# A minibinder for the RelE toxin

The target is the addiction module toxin RelE from Bacillaceae.

Target sequence: MNMGNEFWHEEIINFDLTIIAAQIQDFDVFYDSFTDSINKAKQKPFRPGWDLRYDLKEWFEYKFFSMKDPSLKDKPDMRFVYYYDRDYKNIYILAVGWRNAKETRSSDEQQSIFYIASERLKNYNPGCWRKIR

Starting binder: MELSRETIRELRRLEREFMESVEEVAEEYLENGSDFSEFIHFMREALREFRDKKERVLERQEEEQ

In silico complex, binder last:
């Protein structure tokens, strides 16, 4: 009854997903993992240790795998940055990508997900949010 | 094994074409509010074509060696 809305920053649609699709081995596995993780974040949005600092204060990171059946030695390689509005139960996904800059396209080493997210907040445009579900 | 300069150039061209085609449709979705699942379906189809083309480029280089 009180399920809120899910918003994505528009650059997830016209930038993040395209970059990921060009580089990732299995986009369908990534996409299922990404969307499942958003649902989990909606159910438990405030996890200790996943809150971000500095330019991204009040935002959270969600850690997830881009592959199916990761080994016990693997650590989550992907992140999305989100804000959860407790009053309206809305979730806002600001950016999605790899946690490390060196795992992204090579032309810009500052393309880590956290750098991308902080740049989107610096250049904030309130029309950037797209209702996905 | 090692990719020739021609193969690297062709793979980069294919990637650019893929990204440009998806970005164009993504911008139409963002502007017109069209069906999101239809956009994702297009992206998946474009990705499949992109991977098939890359595979053929790699096979051609292998055969020439």
């Amino acid at each position: 009854m009180n399920m809120g809305n899910e918003f994505w920053h528009e650059e997830i649609i016209n930038f993040d997903l395209t970059i990921i699709a060009a580089q990732i081995q299995d986009f369908d596995v990534f996409y299922d993992s990404f969307t499942d993780s958003i649902n989990k974040a909606k159910q438990k949005p405030f996890r200790p240790g996943w809150d971000l600092r500095y330019d991204l204060k009040e935002w959270f990171e969600y850690k997830f795998f881009s592959m199916k059946d990761p080994s016990l030695k693997d650590k989550p390689d992907m992140r999305f940055v989100y804000y959860y509005d407790r009053d309206y139960k809305n979730i806002y996904i600001l950016a999605v990508g790899w946690r490390n800059a060196k795992e992204t396209r090579s032309s810009d080493e500052q393309q880590s997900i956290f750098y991308i997210a902080s740049e989107r907040l610096k250049n904030y445009n309130p029309g950037c949010w797209r209702k996905i579900r | 094994m090692e990719l020739s300069r021609e193969t690297i150039r062709e793979l980069r061209r294919l990637e650019r074409e893929f990204m440009e085609s998806v970005e164009e449709v993504a911008e139409e979705y963002l502007e017109n509010g069209s069906d999101f699942s239809e956009f994702i379906h297009f992206m998946r189809e474009a990705l499949r074509e992109f991977r098939d083309k890359k595979e053929r480029v790699l096979e051609r280089q292998e055969e020439e060696q």

Every structure and outcome here is computed, so "better" and "worse" describe predictions, not measured affinities.

## Helix 1 and its neighbors on helix 2

The first variant, M19N/L30K/F50Y, is predicted to bind far worse than the starting design. Originally, binder M19 rests against target T18 and A22, binder F50 also meets that alanine, and binder L30 lies among target E10, I13, N14 and R130. Every swap adds polarity to these contacts, which may explain why no reliable pose emerges.

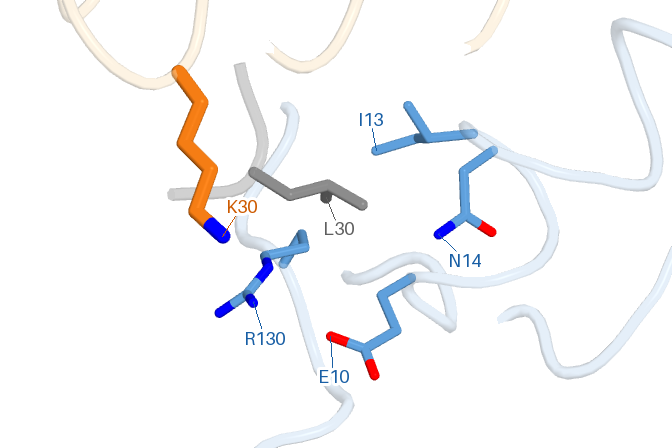
L30K is laid onto the starting pose near target E10, I13, N14 and R130, with the old side chain gray, the new one orange and target residues blue. In every panel, a dashed line is a polar contact in that particular model; the text follows the consensus of the predictions, so the two can differ.

R44K, on the binder's helix 2, leaves predicted binding about the same. Lysine keeps arginine's salt bridge to target D28 and also leans on target F27, so either positive side chain seems to serve. The starting design remains the current lead.

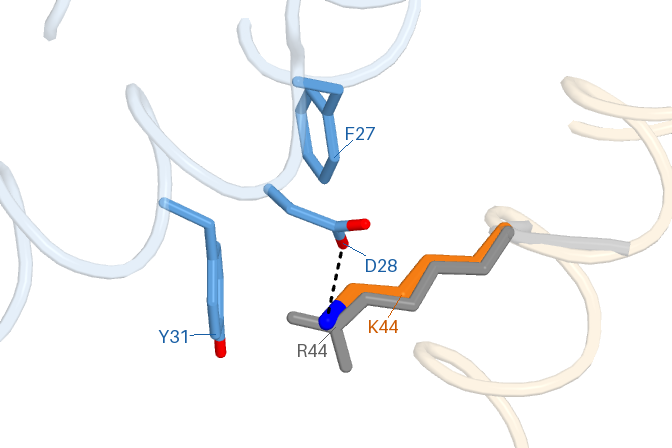
R44K is shown beside target F27, D28 and Y31.

M19Y/Y29W/L30Q/F50V is predicted to diminish binding sharply. It enlarges the binder residues against target T18 and I13, makes position 30 polar and shrinks the side chain at 50, beside target A22. The model cannot place this variant convincingly, and no single swap can be blamed.

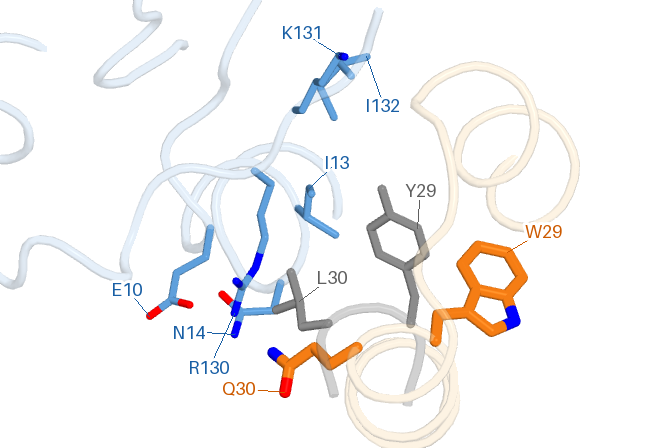
L30Q and Y29W are overlaid on the starting pose near target I13, N14 and R130.

With E15K/M19E/L30H/L47A, the binder is predicted to bind much worse, and its placement is uncertain. Binder E15 had a salt bridge to target R105, which lysine cannot make. The other swaps alter contacts with target T18, I13 and F27, leaving the cause unresolved.

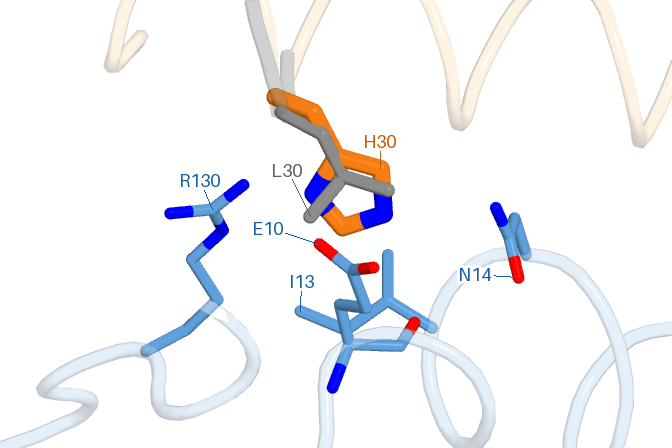
L30H is overlaid on the starting pose among target E10, I13, N14 and R130.

M19F/L30M/L47F/F50H is also predicted to bind far worse, with no dependable pose. These swaps are mostly nonpolar, but they put rings where binder M19 and L47 met target T18, A21, A22 and F27. Crowding is one possibility, although the changes at 30 and 50 could matter too.

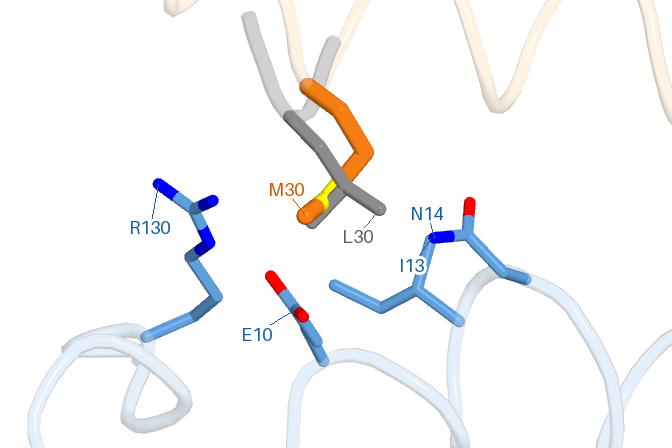
L30M is shown with target E10, I13, N14 and R130.

A steep drop in predicted binding follows E15A/V22N/E27L. The binder gives up its salt bridge to target R105, puts a polar amide where valine met target T18, and replaces a glutamate that only grazed target N14. Without a trustworthy pose, the effects cannot be separated.

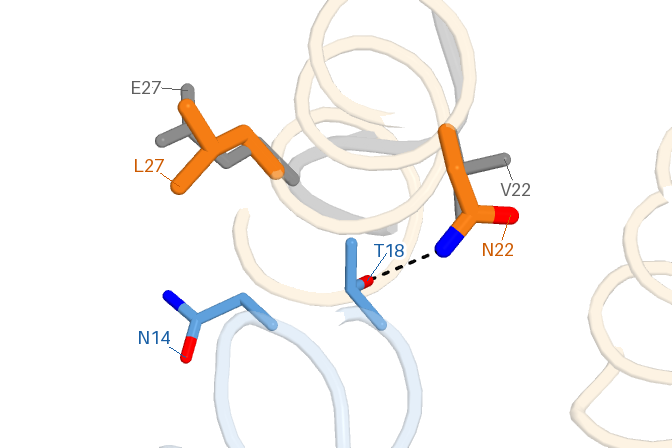
V22N and E27L appear with target N14 and T18.

## The middle of the interface, from target I13 to F27

L30H/E31S/F39Y/M43F is predicted to boost binding and becomes the current lead. Binder H30 stays against target E10, I13 and R130 while adding hydrogen bonds to N14 and R130, which leucine's side chain cannot form. Binder M43 touched target L17 and F27; phenylalanine's broad ring reaches T18 and A21 as well.

Binder Y39 keeps the contact with target I13, and position 31 has no lasting contact either way. Binder Y29 gains target R130, while binder A26 loses target I13 and N14, and binder F36 loses I13. The new hydrogen bonds and wider ring are plausible contributors, but neither is isolated. L30H also appeared in a much poorer variant, so its company matters.

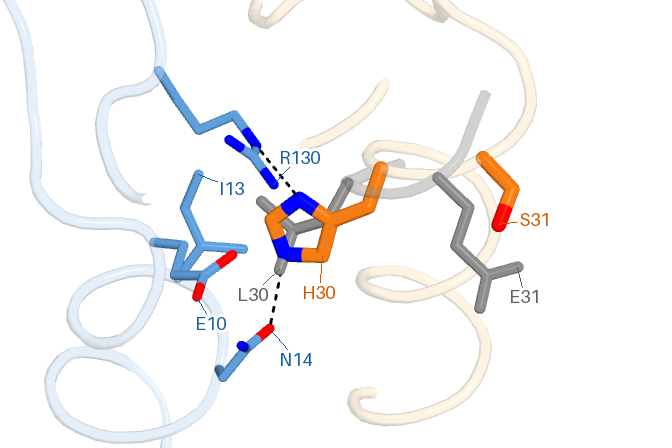
L30H and E31S are shown with target E10, I13, N14 and R130.

Against this lead, F18Y/Y39A/I40S/F50V is predicted to bind far worse, and it finds no convincing pose. Shrinking binder Y39 and I40 removes surface that covered target I13 and Y31, a likely cost. The variant also adds a hydroxyl to the ring beside target A21 and A22, and trims binder F50, which has no consistent contact in this lead.

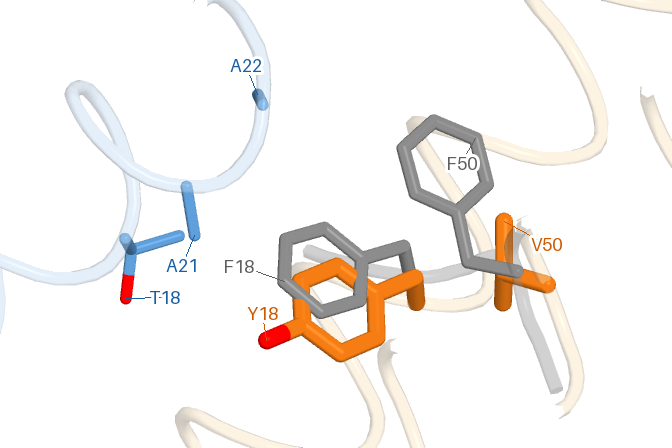
F18Y and F50V are overlaid on the lead's pose near target T18, A21 and A22.

L47A alone is predicted to bind better and is carried forward. Alanine gives up leucine's contact with target A21 but still touches F27. Nearby, binder R44 gains contact with target F27 and a salt bridge to D32, while binder R48 pairs with target D28. The smaller side chain may let helix 2 settle where its arginines reach these aspartates. Since L47A was also in an earlier failing variant, the benefit may depend on its surroundings.

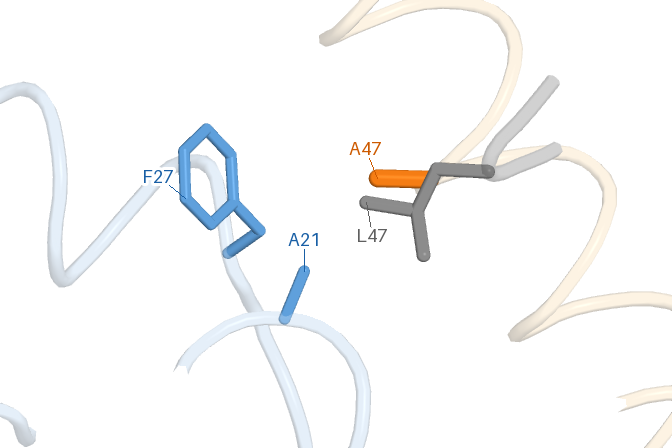
L47A is shown beside target A21 and F27.

E15K makes little difference to predicted binding, and the lead stays. Binder E15 now touches target A22 without its original salt bridge to R105, and lysine keeps that contact. Charge seems unimportant here in this lead.

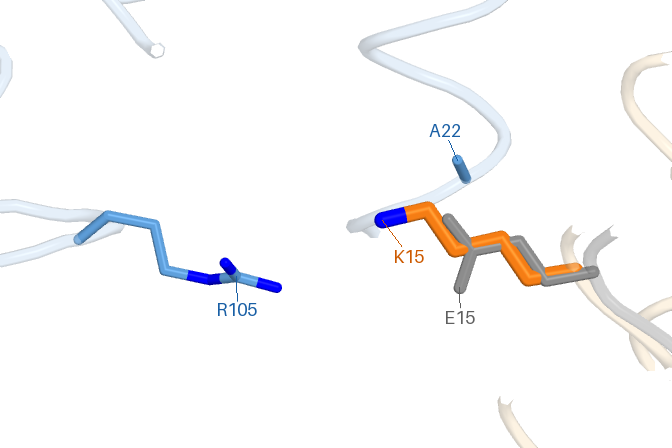
E15K appears with target A22 and R105.

Y39M is predicted to diminish binding severely, leaving no reliable pose. Both phenylalanine and tyrosine at this binder position have covered target I13. Methionine is hydrophobic too, so the loss suggests that a flat, rigid ring matters, either for that contact or for bracing the binder's helices.

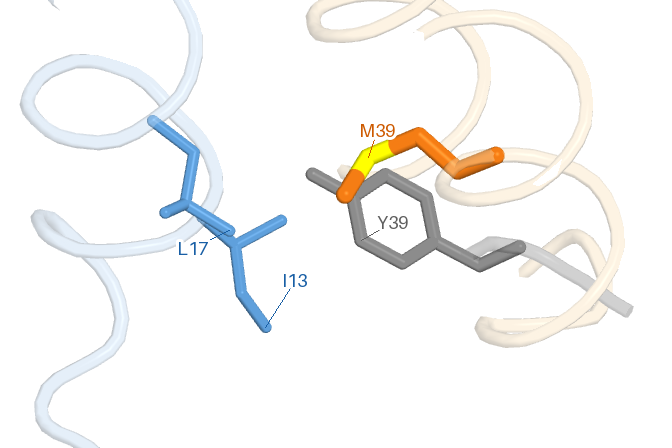
Y39M is shown near target I13 and L17.

With A47G, the binder is predicted to bind far worse and can no longer be placed with confidence. Glycine removes the methyl group touching target F27 and tends to destabilize helices. Alanine may therefore be the useful middle ground: less bulky than leucine, yet still supporting both helix and contact.

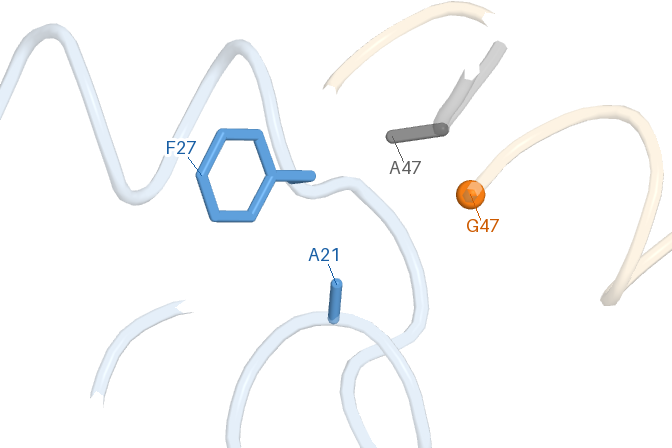
A47G is shown beside target A21 and F27.

F43Q/R48K/K54M is predicted to bind much worse, again without a settled pose. The likeliest cause is polar glutamine replacing the binder ring that spans target L17, T18, A21 and F27. However, the variant also alters the salt bridge partner of target D28 and a lysine that skims target A22 and I24.

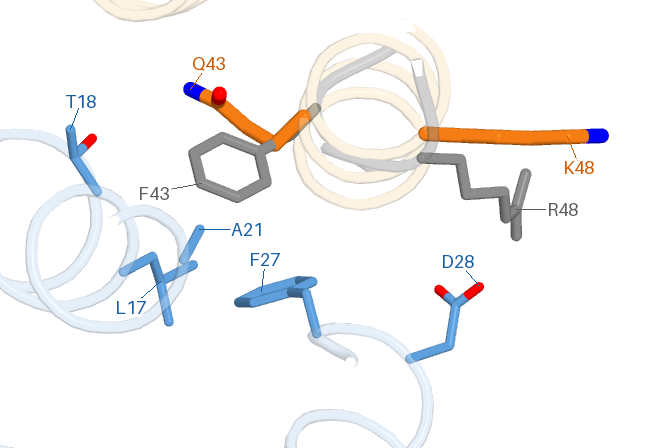
F43Q and R48K are overlaid on the lead's pose near target L17, T18, A21, F27 and D28.

## Contacts along both helices

M1L/V22A/F42Q is predicted to boost binding, making it the current lead. Binder positions 1 and 42 have no persistent target contact before or after, and alanine at binder position 22 touches target T18 as valine did. Binder H30 actually loses its contacts with target I13 and R130, including the hydrogen bond to the latter. The contacts do not explain this gain.

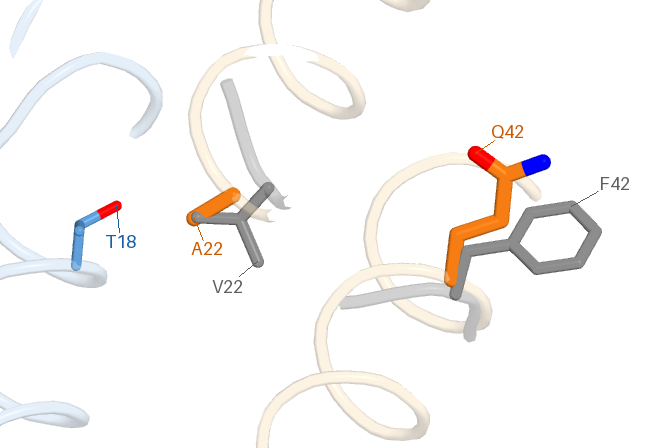
V22A and F42Q are shown with target T18.

E15L/I40R/F43L is predicted to diminish binding greatly. The binder adopts a different pose, with its position 15 moving from target A22 to I13 and L17. Binder R40 trades isoleucine's contact with target Y31 for a salt bridge to D32 and a hydrogen bond to T35, while binder L43 holds none of phenylalanine's contacts. The new polar bonds apparently cannot make up for losing the original fit.

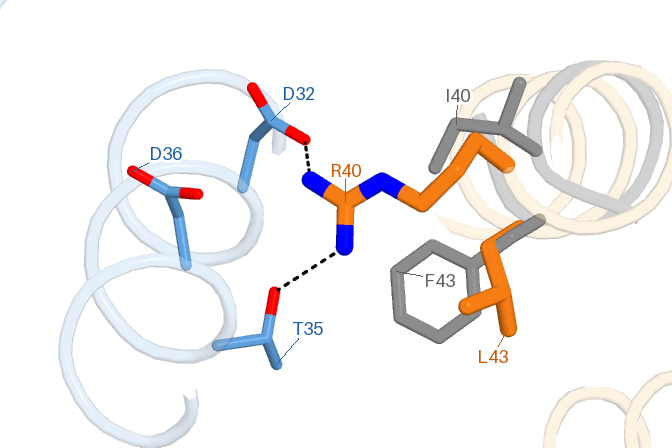
F43L and I40R are shown near target D32, T35 and D36, with the old binder laid onto the new pose.

Predicted binding is essentially unchanged by S34I/Y39F/R44K, so these swaps are left behind. Binder F39 touches target L17 as well as I13, suggesting that tyrosine's hydroxyl is dispensable. Binder K44 stays against target F27 and Y31 but lacks arginine's salt bridges to D28 and D32, and position 34 loses a glancing contact with target R130. Binder H30 picks up target E10 and I13, while binder F18 shifts from target A22 to T18. The gains and losses may cancel.

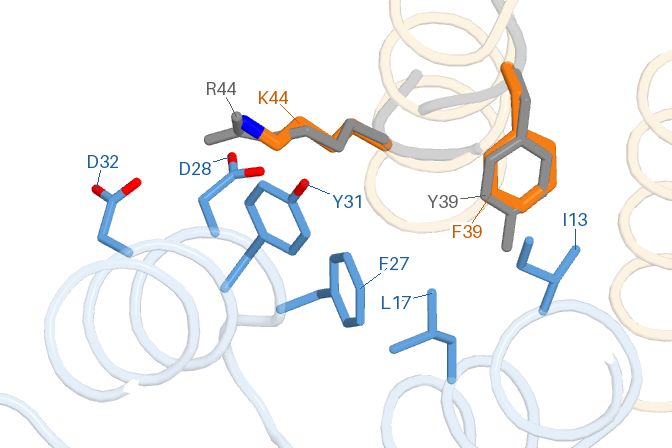
R44K and Y39F appear with target I13, L17, F27, D28, Y31 and D32.

E15I/F18P/Y29D is predicted to bind far worse and yields no credible pose. Proline removes the binder ring against target A21 and A22 and probably disrupts helix 1, while aspartate replaces the ring against target I13 and R130. Either could be costly, and the isoleucine introduced beside target A22 is not tested separately.

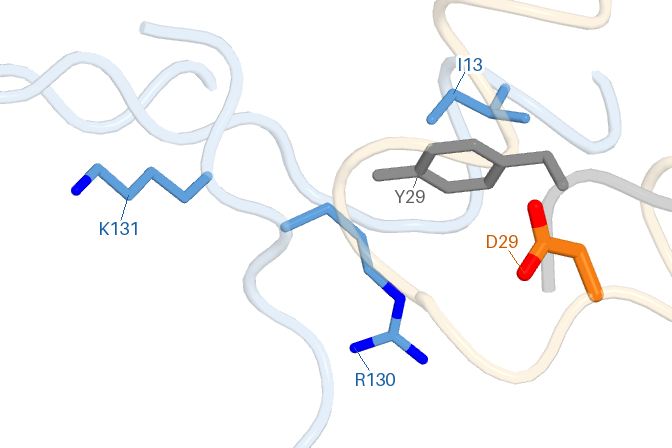
Y29D is overlaid on the lead's pose near target I13, R130 and K131.

H30E is predicted to bind about as well as the lead and is not kept. Glutamate replaces histidine's hydrogen bond to target N14 with a simple contact and forms a salt bridge to R130. It also sits near the like charge of target E10, and binder Y29 loses target R130, which may offset the new attraction.

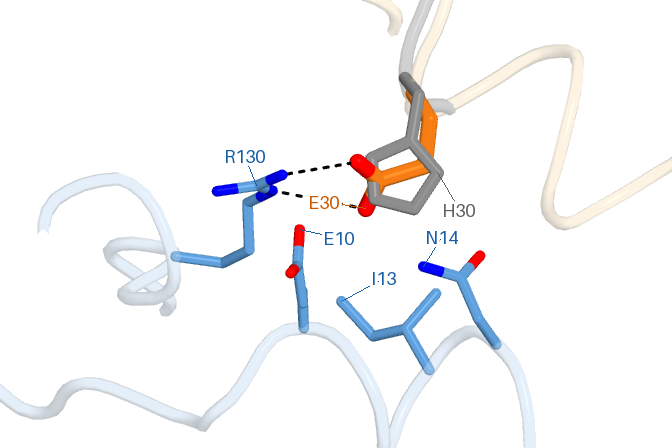
H30E is shown among target E10, I13, N14 and R130.

## What RelE wants from a binder

The best design carries M1L/V22A/L30H/E31S/F39Y/F42Q/M43F/L47A. It is predicted to bind far better than the starting design, with a confidently modelled interface.

Final binder: LELSRETIRELRRLEREFMESAEEVAEEYHSNGSDFSEYIHQFREAAREFRDKKERVLERQEEEQ

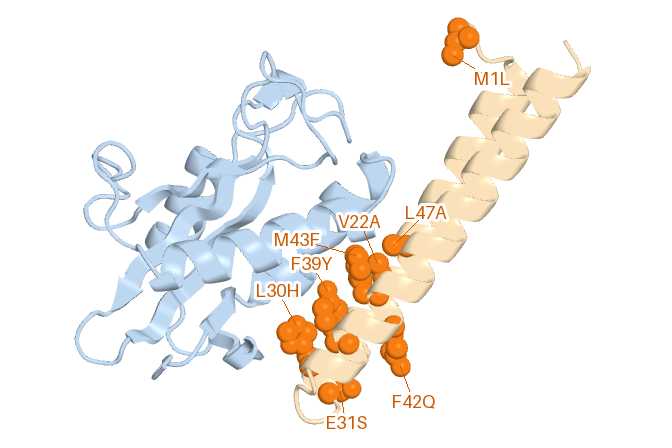
The whole final complex shows the target in pale blue, the binder in pale orange and the changed side chains as orange spheres.

The predictions favor an aromatic center: phenylalanine or tyrosine at binder position 39 over target I13, and phenylalanine at 43 across target L17, T18, A21 and F27. Beside these, they favor alanine at binder 47 over either leucine or glycine. Positive side chains at binder 44 and 48 suit target D28 and D32, though lysine can stand in at 44, and binder R51 pairs with target D26.

Around that center, the best model keeps nonpolar or aromatic binder residues: F18 and F50 at target A22, M19 and A22 at target T18, Y29 at target I13, F36 at target W8 and I132, and I40 at target Y31. Support for these comes from contacts and combined swaps only. Binder position 30 accepts histidine or glutamate near target N14, and position 15 tolerates either charge.

The clearest predicted hazards are methionine at binder 39 and glycine at 47, each tested alone. Combined swaps also argue against giving up the ring at 43, putting proline in helix 1 or replacing several nonpolar contacts with polar ones at once.